# Fitting an antibody to a polar face of a helix-turn-helix domain

A surface rich in asparagine and glutamate poses an awkward problem for a binder. Its side chains are comfortable in water, and covering them means replacing their hydrogen bonds, with only scattered hydrophobic residues to help pay the cost. Such was the site on this target, a helix-turn-helix domain-containing protein from Enterococcus.

Target sequence: MVNKNEQNKIIVNRILELMNERNLNINQLAKLSNIRQSTVSNIFNAGNIPTIPTLIMICEGLEITLHDFFDIEEYNKKEALLQASDR

Starting antibody Fv: VH: QVQLQQSGPRLVRPSQTLSLTCAISGDSISTPYALSSWIRQSPSRGLEWLGRTGYYGSWKNDYAVSVKSRITVNPDTSRNQFTLQLNSVTPEDTALYYCARVRVYDDDSPKHYWGQGTLVTVSS VL: QSALTQPASVSGSPGQSITISCTGTSSGIGSTNVVTWYQQHPDKAPKVLLYYVSERASGVSSRFSGSKSGNTASLTISGLQAEDQADYHCSSLLPSSISVFGGGTKLTVL

Co-folded model of the target and the binder:
């Protein structure tokens, strides 16, 4: 069973990584994404996992594709599962 | 308040490894709200970004193509610092080396912090 | 040489406006709005002036403004003052998450 709190942490950390690379704060990201600042802030502060449409808008603001957003080690399940089964 | 304090040798011989350390006070090296970088400056090359490290559930490092085969940036959470290792140095690696850090906040401008700089000479 | 091209020097008189360019490739700076401008006085570390093309860092005068068109970002300083005499650097973030700098521009006032 996928844990919602764990998934939210992964999403929050990925957004933070991309913001830090771009020198963006939450208000700036919201403006670039054409969404309310409270929507972005609630992802960080209230534990709200964004909907796919909201995440697509955030990716537009970050100038990346949804594919590249998820191209991280935490979602490379095939490699992680193979390593875990060997132990 | 966040401060960065650099340490390391000022003279390194060709073919050796250049090692520099940047100690962080007032913030954690492992906060996901920051990235830590090494940048160098020389009269002939200007500013040159070398690489960075940040913690986002796991440590993520990125390195400039020009040095990728020779560089390592290592975070050290127990000492709250990060190091630069540059192998096989030549006189062209002579430069003023800076560590730097960007810190993101909710409703405030990103904050930028720089170490004091370390002039490293690579010479026989 | 540098991945981003800046003029080596620019000069102006007090009160004038000057513009410093930063040019790269369509796949590099031309593909992104992640562009940062730094001011550096002698013997000091660089200081961020603008980020994301045109956003002013905290405490930076509105005399500093930025723009980007195609493959060229520009820093404009209006109402030039003696303390603006410094080196100016641009940087951008490449798609591979690698940062690059321009060669720097020395601004001389009067």
């Amino acid at each position: 069973m996928v844990n919602k709190n764990e998934q939210n942490k992964i999403i929050v950390n990925r957004i933070l990584e991309l913001m830090n690379e771009r020198n963006l704060n939450i208000n700036q990201l919201a403006k670039l994404s054409n969404i309310r600042q409270s929507t972005v802030s609630n992802i960080f502060n209230a534990g709200n996992i964004p909907t796919i449409p909201t995440l697509i808008m955030i990716c537009e603001g970050l100038e990346i594709t949804l594919h590249d957003f998820f191209d991280i080690e935490e979602y490379n399940k095939k490699e992680a599962l193979l390593q875990a089964s060997d132990r | 308040q966040v401060q960065l304090q650099q340490s390391g040798p000022r003279l390194v011989r060709p073919s050796q490894t250049l090692s520099l350390t940047c100690a962080i006070s007032g913030d954690s090296i492992s906060t996901p709200y920051a990235l830590s970088s090494w940048i160098r400056q020389s009269p002939s090359r200007g500013l040159e970004w070398l690489g960075r490290t940040g913690y986002y559930g796991s440590w993520k490092n990125d390195y400039a193509v020009s040095v990728k085969s020779r560089i390592t940036v290592n975070p050290d959470t127990s000492r709250n610092q990060f190091t630069l290792q540059l192998n096989s140095v030549t006189p062209e690696d002579t430069a003023l080396y800076y560590c730097a850090r960007v810190r993101v906040y909710d409703d405030d401008s990103p904050k930028h912090y720089w170490g004091q700089g370390t002039l490293v000479t690579v010479s026989s | 040489q540098s991945a981003l091209t800046q003029p080596a020097s620019v000069s102006g008189s007090p009160g004038q406006s000057i513009t410093i360019s930063c040019t790269g490739t369509s796949s590099g700076i031309g593909s992104t709005n992640v562009v940062t401008w730094y001011q550096q006085h002698p013997d000091k570390a660089p200081k961020v002036l603008l980020y994301y093309v045109s956003e002013r860092a905290s405490g930076v005068s509105s005399r500093f403004s930025g723009s980007k068109s195609g493959n060229t970002a520009s820093l404009t300083i209006s109402g030039l003052q003696a303390e603006d005499q410094a080196d100016y650097h641009c940087s951008s973030l490449l798609p591979s998450s690698i940062s690059v700098f321009g060669g720097g521009t020395k601004l001389t006032v009067l």

Every structure and binding outcome here was computed, with nothing measured in the laboratory. Numbering runs sequentially along each chain. Antibody residues are marked heavy or light, and all others belong to the target. Each variant was made from, and compared with, the best design so far, called the template.

## The heavy loops along the target helix

Heavy P32L was predicted to weaken binding. In CDR-H1, the proline rested against the target's L16 and made a backbone hydrogen bond to N20. Leucine kept both interactions, so the local contacts did not explain the setback.

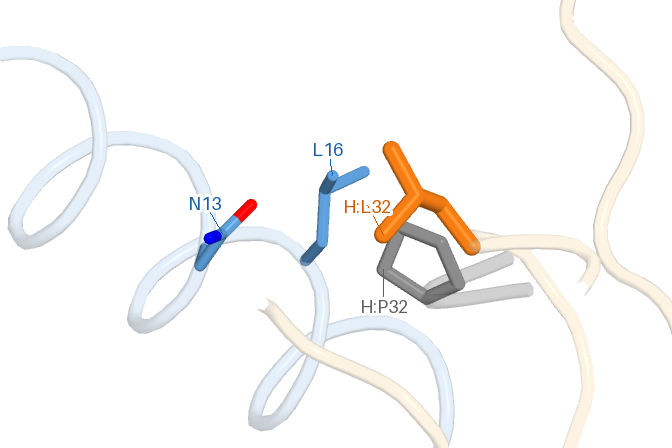
Heavy P32L near N13 and L16, with the old side chain in gray, the new one in orange and target residues in blue. Each close-up shows one of several predicted models, with close polar atoms joined by dashes; only those that persist from model to model count as bonds in the text.

With heavy Y56H, the antibody was far less likely to bind, by the model. This CDR-H2 tyrosine lay across N13, L16 and E17 and hydrogen-bonded to N20. The histidine variant could not be placed reliably, perhaps because its smaller ring could not span that stretch of helix.

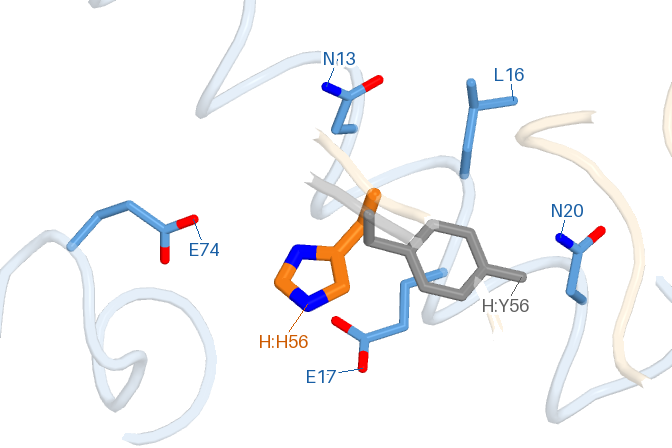
Heavy Y56H with the target's N13, L16, E17, N20 and E74.

Next door, heavy G57E was predicted to be severely damaging. Glycine had only grazed N13 and E74, and glutamate left the arrangement of the complex uncertain. A side chain may fit poorly at this point in the loop, and a negative charge near E74 could have compounded the problem.

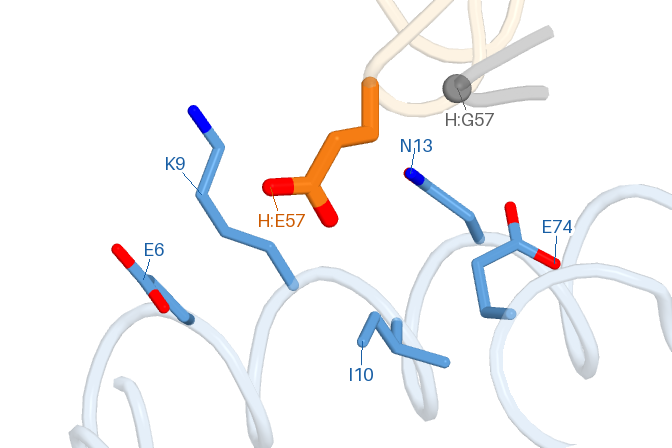
Heavy G57E with the target's E6, K9, I10, N13 and E74.

## The end of the helix and the loop beyond

Together, heavy L35T and heavy V104I were predicted to strengthen binding. In CDR-H1, leucine had touched N20 and E21, whereas the smaller, polar threonine touched only N20. In CDR-H3, isoleucine kept valine's contacts with M19 and N20 while adding bulk, and elsewhere heavy P110 reached L24. The pair may have fitted the helix end better, though neither mutation was tested alone. Both entered the template.

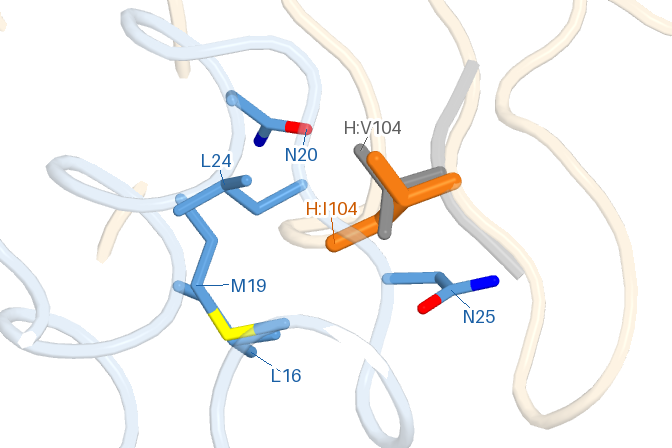
Heavy V104I with the target's L16, M19, N20, L24 and N25.

Heavy H112F was predicted to be advantageous. Histidine at this CDR-H3 position had scarcely reached N23, while phenylalanine settled against it. A slightly larger ring that sheds water more easily plausibly made a better cover for the flat asparagine amide. The mutation was carried forward.

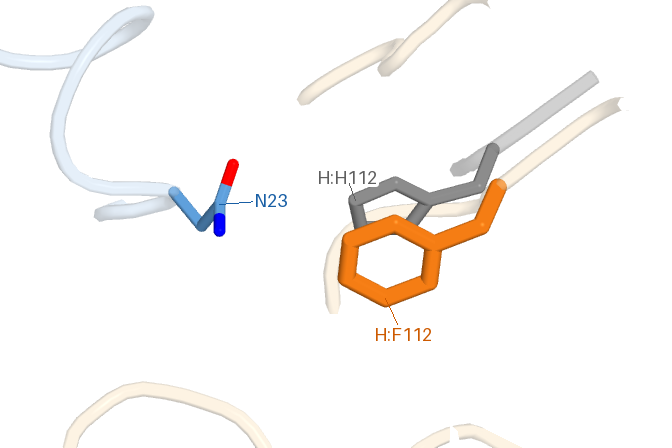
Heavy H112F beside the target's N23.

Combining heavy S109L with light Y51N left predicted binding about the same, and the template stood. Heavy position 109 only brushed N25 with either side chain. In the light framework, tyrosine had leaned on N23 and hydrogen-bonded to Q28. Asparagine kept the Q28 bond and exchanged the packing for a hydrogen bond to the N23 backbone, possibly an even trade.

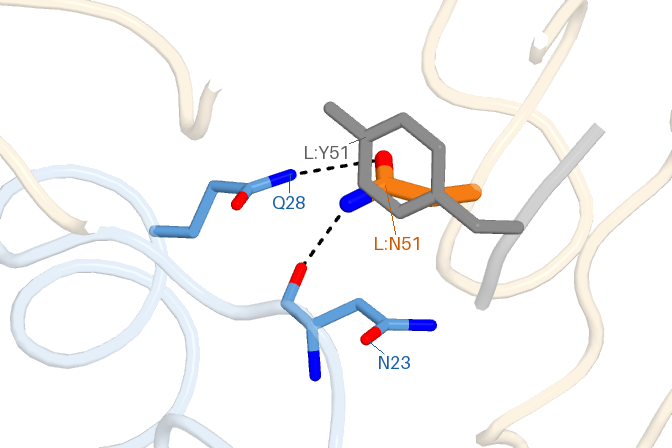
Light Y51N with the target's N23 and Q28.

## The glutamates and their neighbors

Heavy K60H with heavy D106S was predicted to be tolerated, without a gain that would change the template. The lysine had contacted E17 and formed a salt bridge with E74. Histidine stayed against E17 and hydrogen-bonded to both glutamates, so each still had a polar partner. In CDR-H3, serine gave up aspartate's packing against I26 and only skimmed that region.

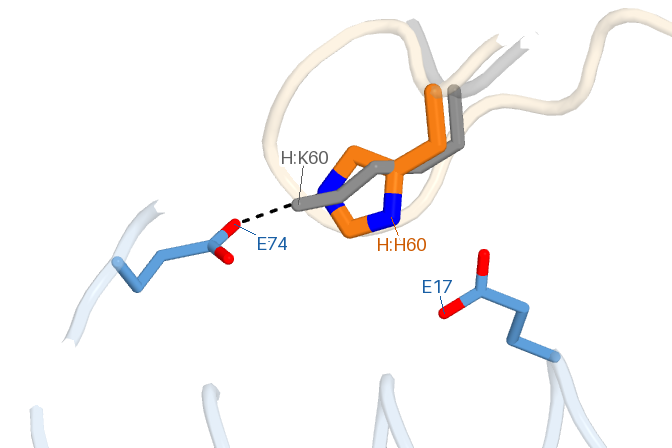
Heavy K60H with the target's E17 and E74.

Light L93V was predicted to weaken binding sharply. The CDR-L3 leucine had nestled against E21 and R22, but valine hardly reached E21 and lost R22. Charged side chains have hydrocarbon stems that offer a packing surface, and valine, one carbon shorter than leucine, apparently lacked the reach to use them.

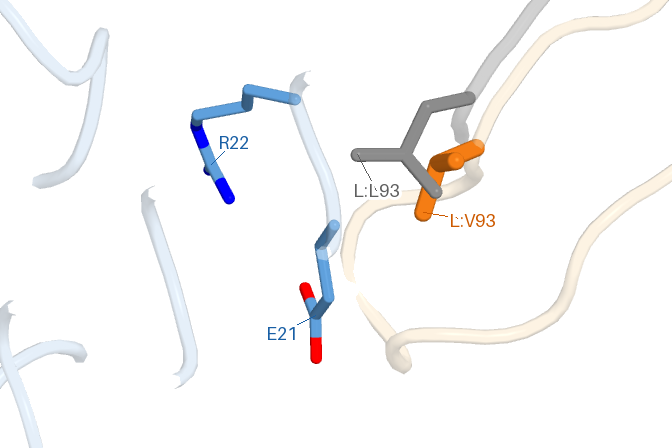
Light L93V with the target's E21 and R22.

Heavy Y56T made the antibody less likely to bind, by the model. Threonine preserved the backbone hydrogen bond to N13 and the contacts with L16 and E17. It lost tyrosine's packing against N13 and N20, along with the hydrogen bond to N20. A hydroxyl on a short side chain seemed a poor substitute for one at the tip of a ring.

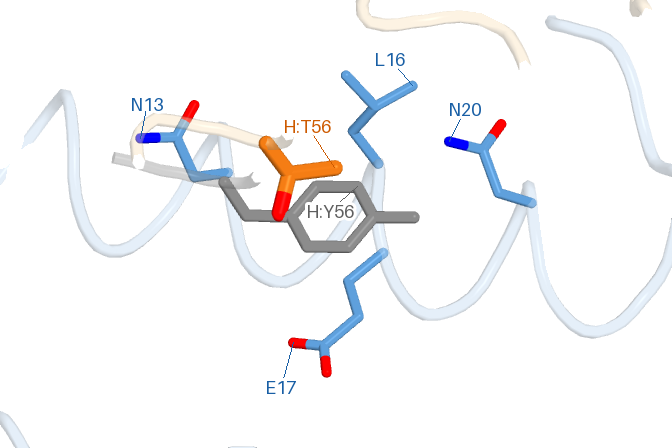
Heavy Y56T with the target's N13, L16, E17 and N20.

Light Y51H was predicted to be neutral and was not retained. Histidine stayed against N23 and gained a hydrogen bond to its backbone, while tyrosine's bond to Q28 disappeared. As with asparagine earlier, the position appeared to have more than one way of engaging this polar patch.

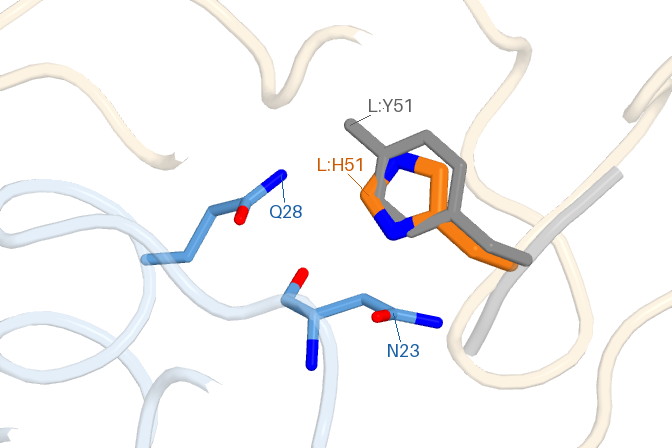
Light Y51H with the target's N23 and Q28.

Heavy R52I was predicted to be damaging. The CDR-H2 arginine had lain against E21 and formed a salt bridge with it, whereas isoleucine made no lasting contact with the target. Losing the positive charge may have mattered all the more because the acidic heavy D62 sat near the same glutamates.

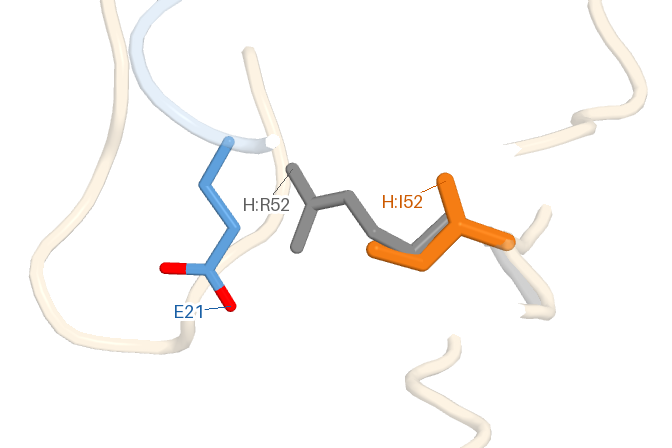
Heavy R52I beside the target's E21.

## Around the rim of the interface

Predicted binding was essentially unchanged by heavy K111W. Neither lysine nor tryptophan held a consistent contact from this CDR-H3 position, so the large ring presumably had no target surface to cover. The template kept its lysine.

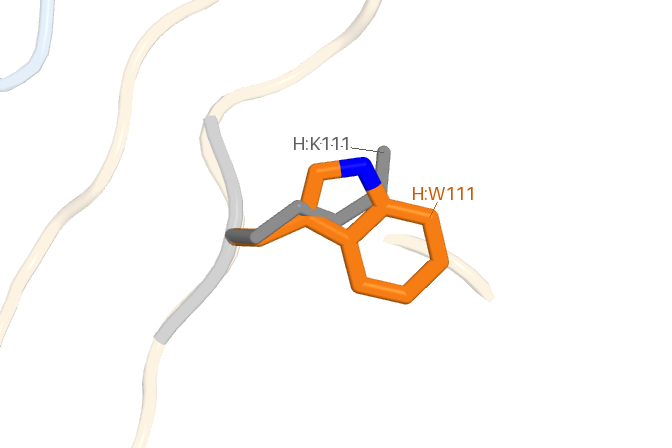
Heavy K111W, with no target residue close enough to be drawn.

Heavy G57T was predicted to weaken binding. Threonine made a hydrogen bond to N13, which glycine had only grazed. However, heavy Y56 lost its backbone bond to N13, and heavy K60 lost its packing against E17. Taken with the glutamate variant, this suggested that the loop relied on glycine's small size or backbone freedom.

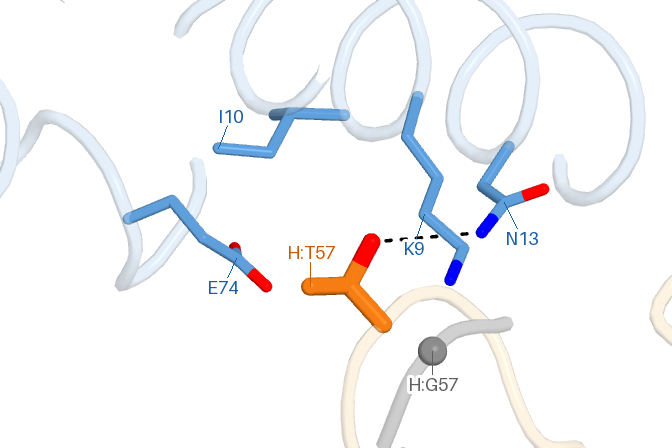
Heavy G57T with the target's K9, I10, N13 and E74.

The heavy Y105Q variant was about as likely to bind as the template, by the model, and was set aside. Both residues made only glancing contact with N25, so this CDR-H3 ring probably contributed little to the interface.

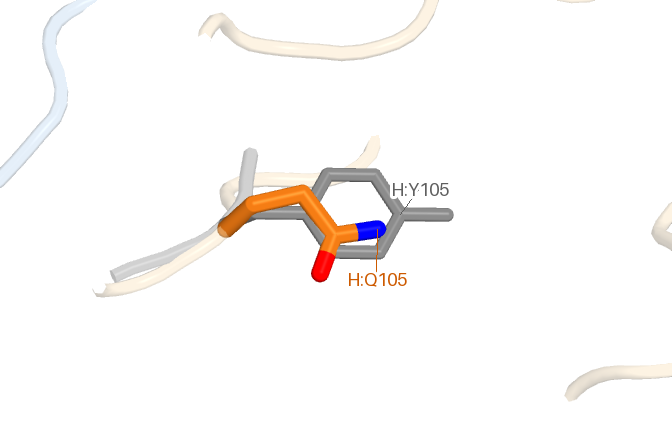
Heavy Y105Q, with no target residue within drawing range.

Light S97H was predicted to be tolerated but no better, so serine stayed. Histidine kept serine's hydrogen bond to E21, pressed against that residue and added a bond to D68. The cost of stripping water from these polar groups may have offset the extra contacts.

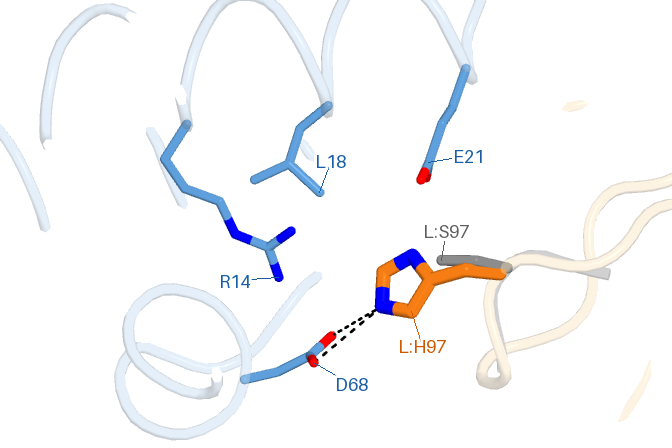
Light S97H with the target's R14, L18, E21 and D68.

## The surface around the target's L16

Heavy P32Q made little difference to predicted binding and was not adopted. Glutamine retained proline's L16 contact and backbone bond to N20, and added a hydrogen bond to N13, while heavy T35 slipped away from N20. Proline itself thus seemed dispensable, and a polar replacement may have suited the neighborhood of N13 better than leucine had.

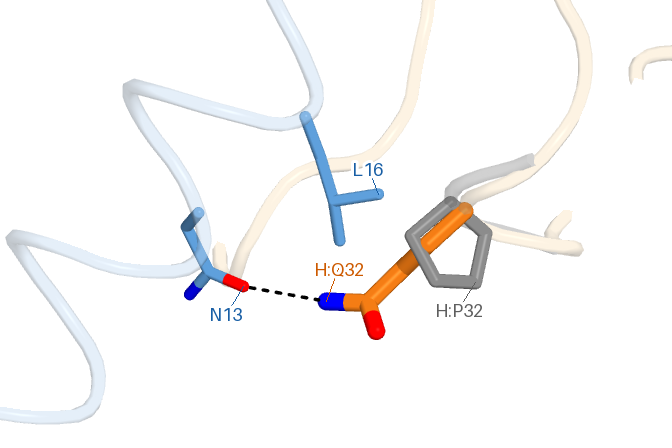
Heavy P32Q with the target's N13 and L16.

For heavy Y56L, the prediction was a large loss of binding. Tyrosine had bridged the helix from N13 to N20, and with leucine no dependable arrangement of the complex emerged. Considered alongside histidine and threonine, this pointed to a need for tyrosine's combination of length, flat surface and terminal hydroxyl.

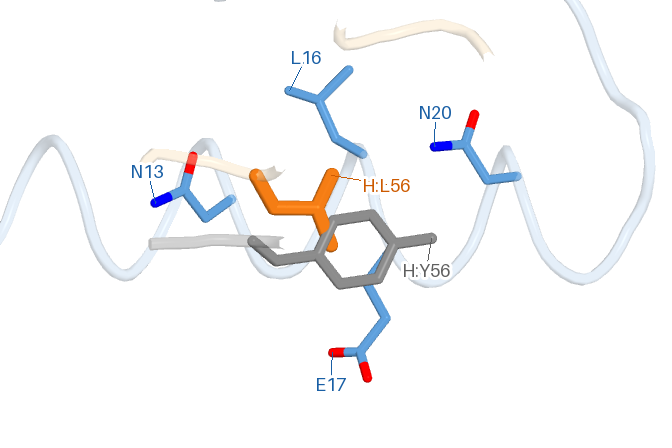
Heavy Y56L with the target's N13, L16, E17 and N20.

Heavy Y33F was predicted to strengthen binding. The CDR-H1 tyrosine had contacted L16, while phenylalanine reached both L16 and F44. Removing the hydroxyl probably let the ring sit more comfortably in this hydrophobic patch. Other contacts shifted too: heavy P32 left L16, heavy I104 exchanged M19 for N23 and N25, and heavy Y105 gained a backbone hydrogen bond to N25. The mutation joined the template.

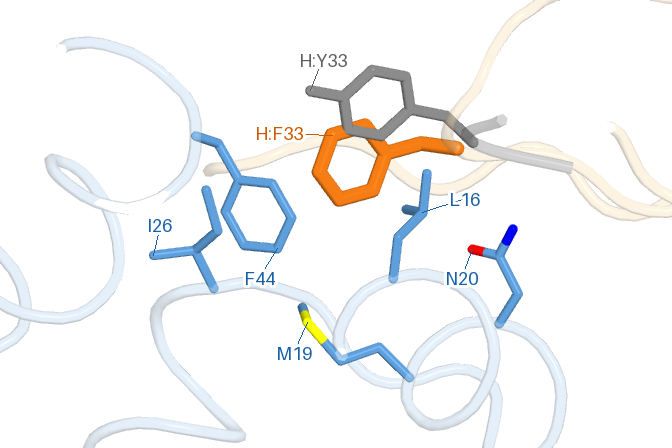
Heavy Y33F with the target's L16, M19, N20, I26 and F44.

## The interface as a whole

The best design carried heavy Y33F, heavy L35T, heavy V104I and heavy H112F, with the light chain unchanged. By the model, it was far more likely to bind than the starting antibody, and its interface was predicted with confidence.

Final sequence: VH: QVQLQQSGPRLVRPSQTLSLTCAISGDSISTPFATSSWIRQSPSRGLEWLGRTGYYGSWKNDYAVSVKSRITVNPDTSRNQFTLQLNSVTPEDTALYYCARVRIYDDDSPKFYWGQGTLVTVSS VL: QSALTQPASVSGSPGQSITISCTGTSSGIGSTNVVTWYQQHPDKAPKVLLYYVSERASGVSSRFSGSKSGNTASLTISGLQAEDQADYHCSSLLPSSISVFGGGTKLTVL

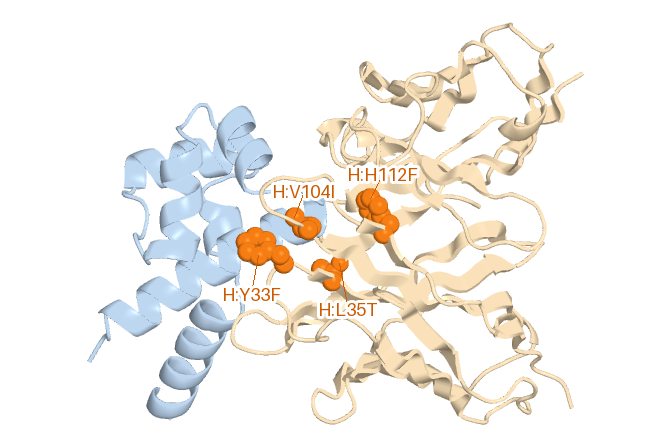
The whole final complex, with the target in pale blue, the antibody in pale orange and side chains that differ from the start as orange spheres.

Polar as this target was, the predictions favored covering it with well-fitted rings and aliphatic side chains, surrounded by hydrogen bonds. They preferred tyrosine at heavy 56 to span N13 through N20, phenylalanine at heavy 33 for L16 and F44, phenylalanine at heavy 112 for N23, and leucine at light 93 for E21 and R22. Heavy T35 and heavy I104 were favored as a pair around N20. Arginine was preferred to isoleucine at heavy 52, although its E21 salt bridge was not among the final contacts.

The modelled interface also included backbone hydrogen bonds from CDR-H3 to N25, light N33 bonded to E63, and light Y52 against R22, L24 and L32, though those two light residues were never varied. There was room for other polar side chains at heavy 32, light 51 and light 97, and little response to changes at heavy 105 and heavy 111.

The predictions argued against shortening heavy Y56 or light L93, putting leucine at heavy 32, or giving heavy G57 a side chain, even one that offered a new hydrogen bond.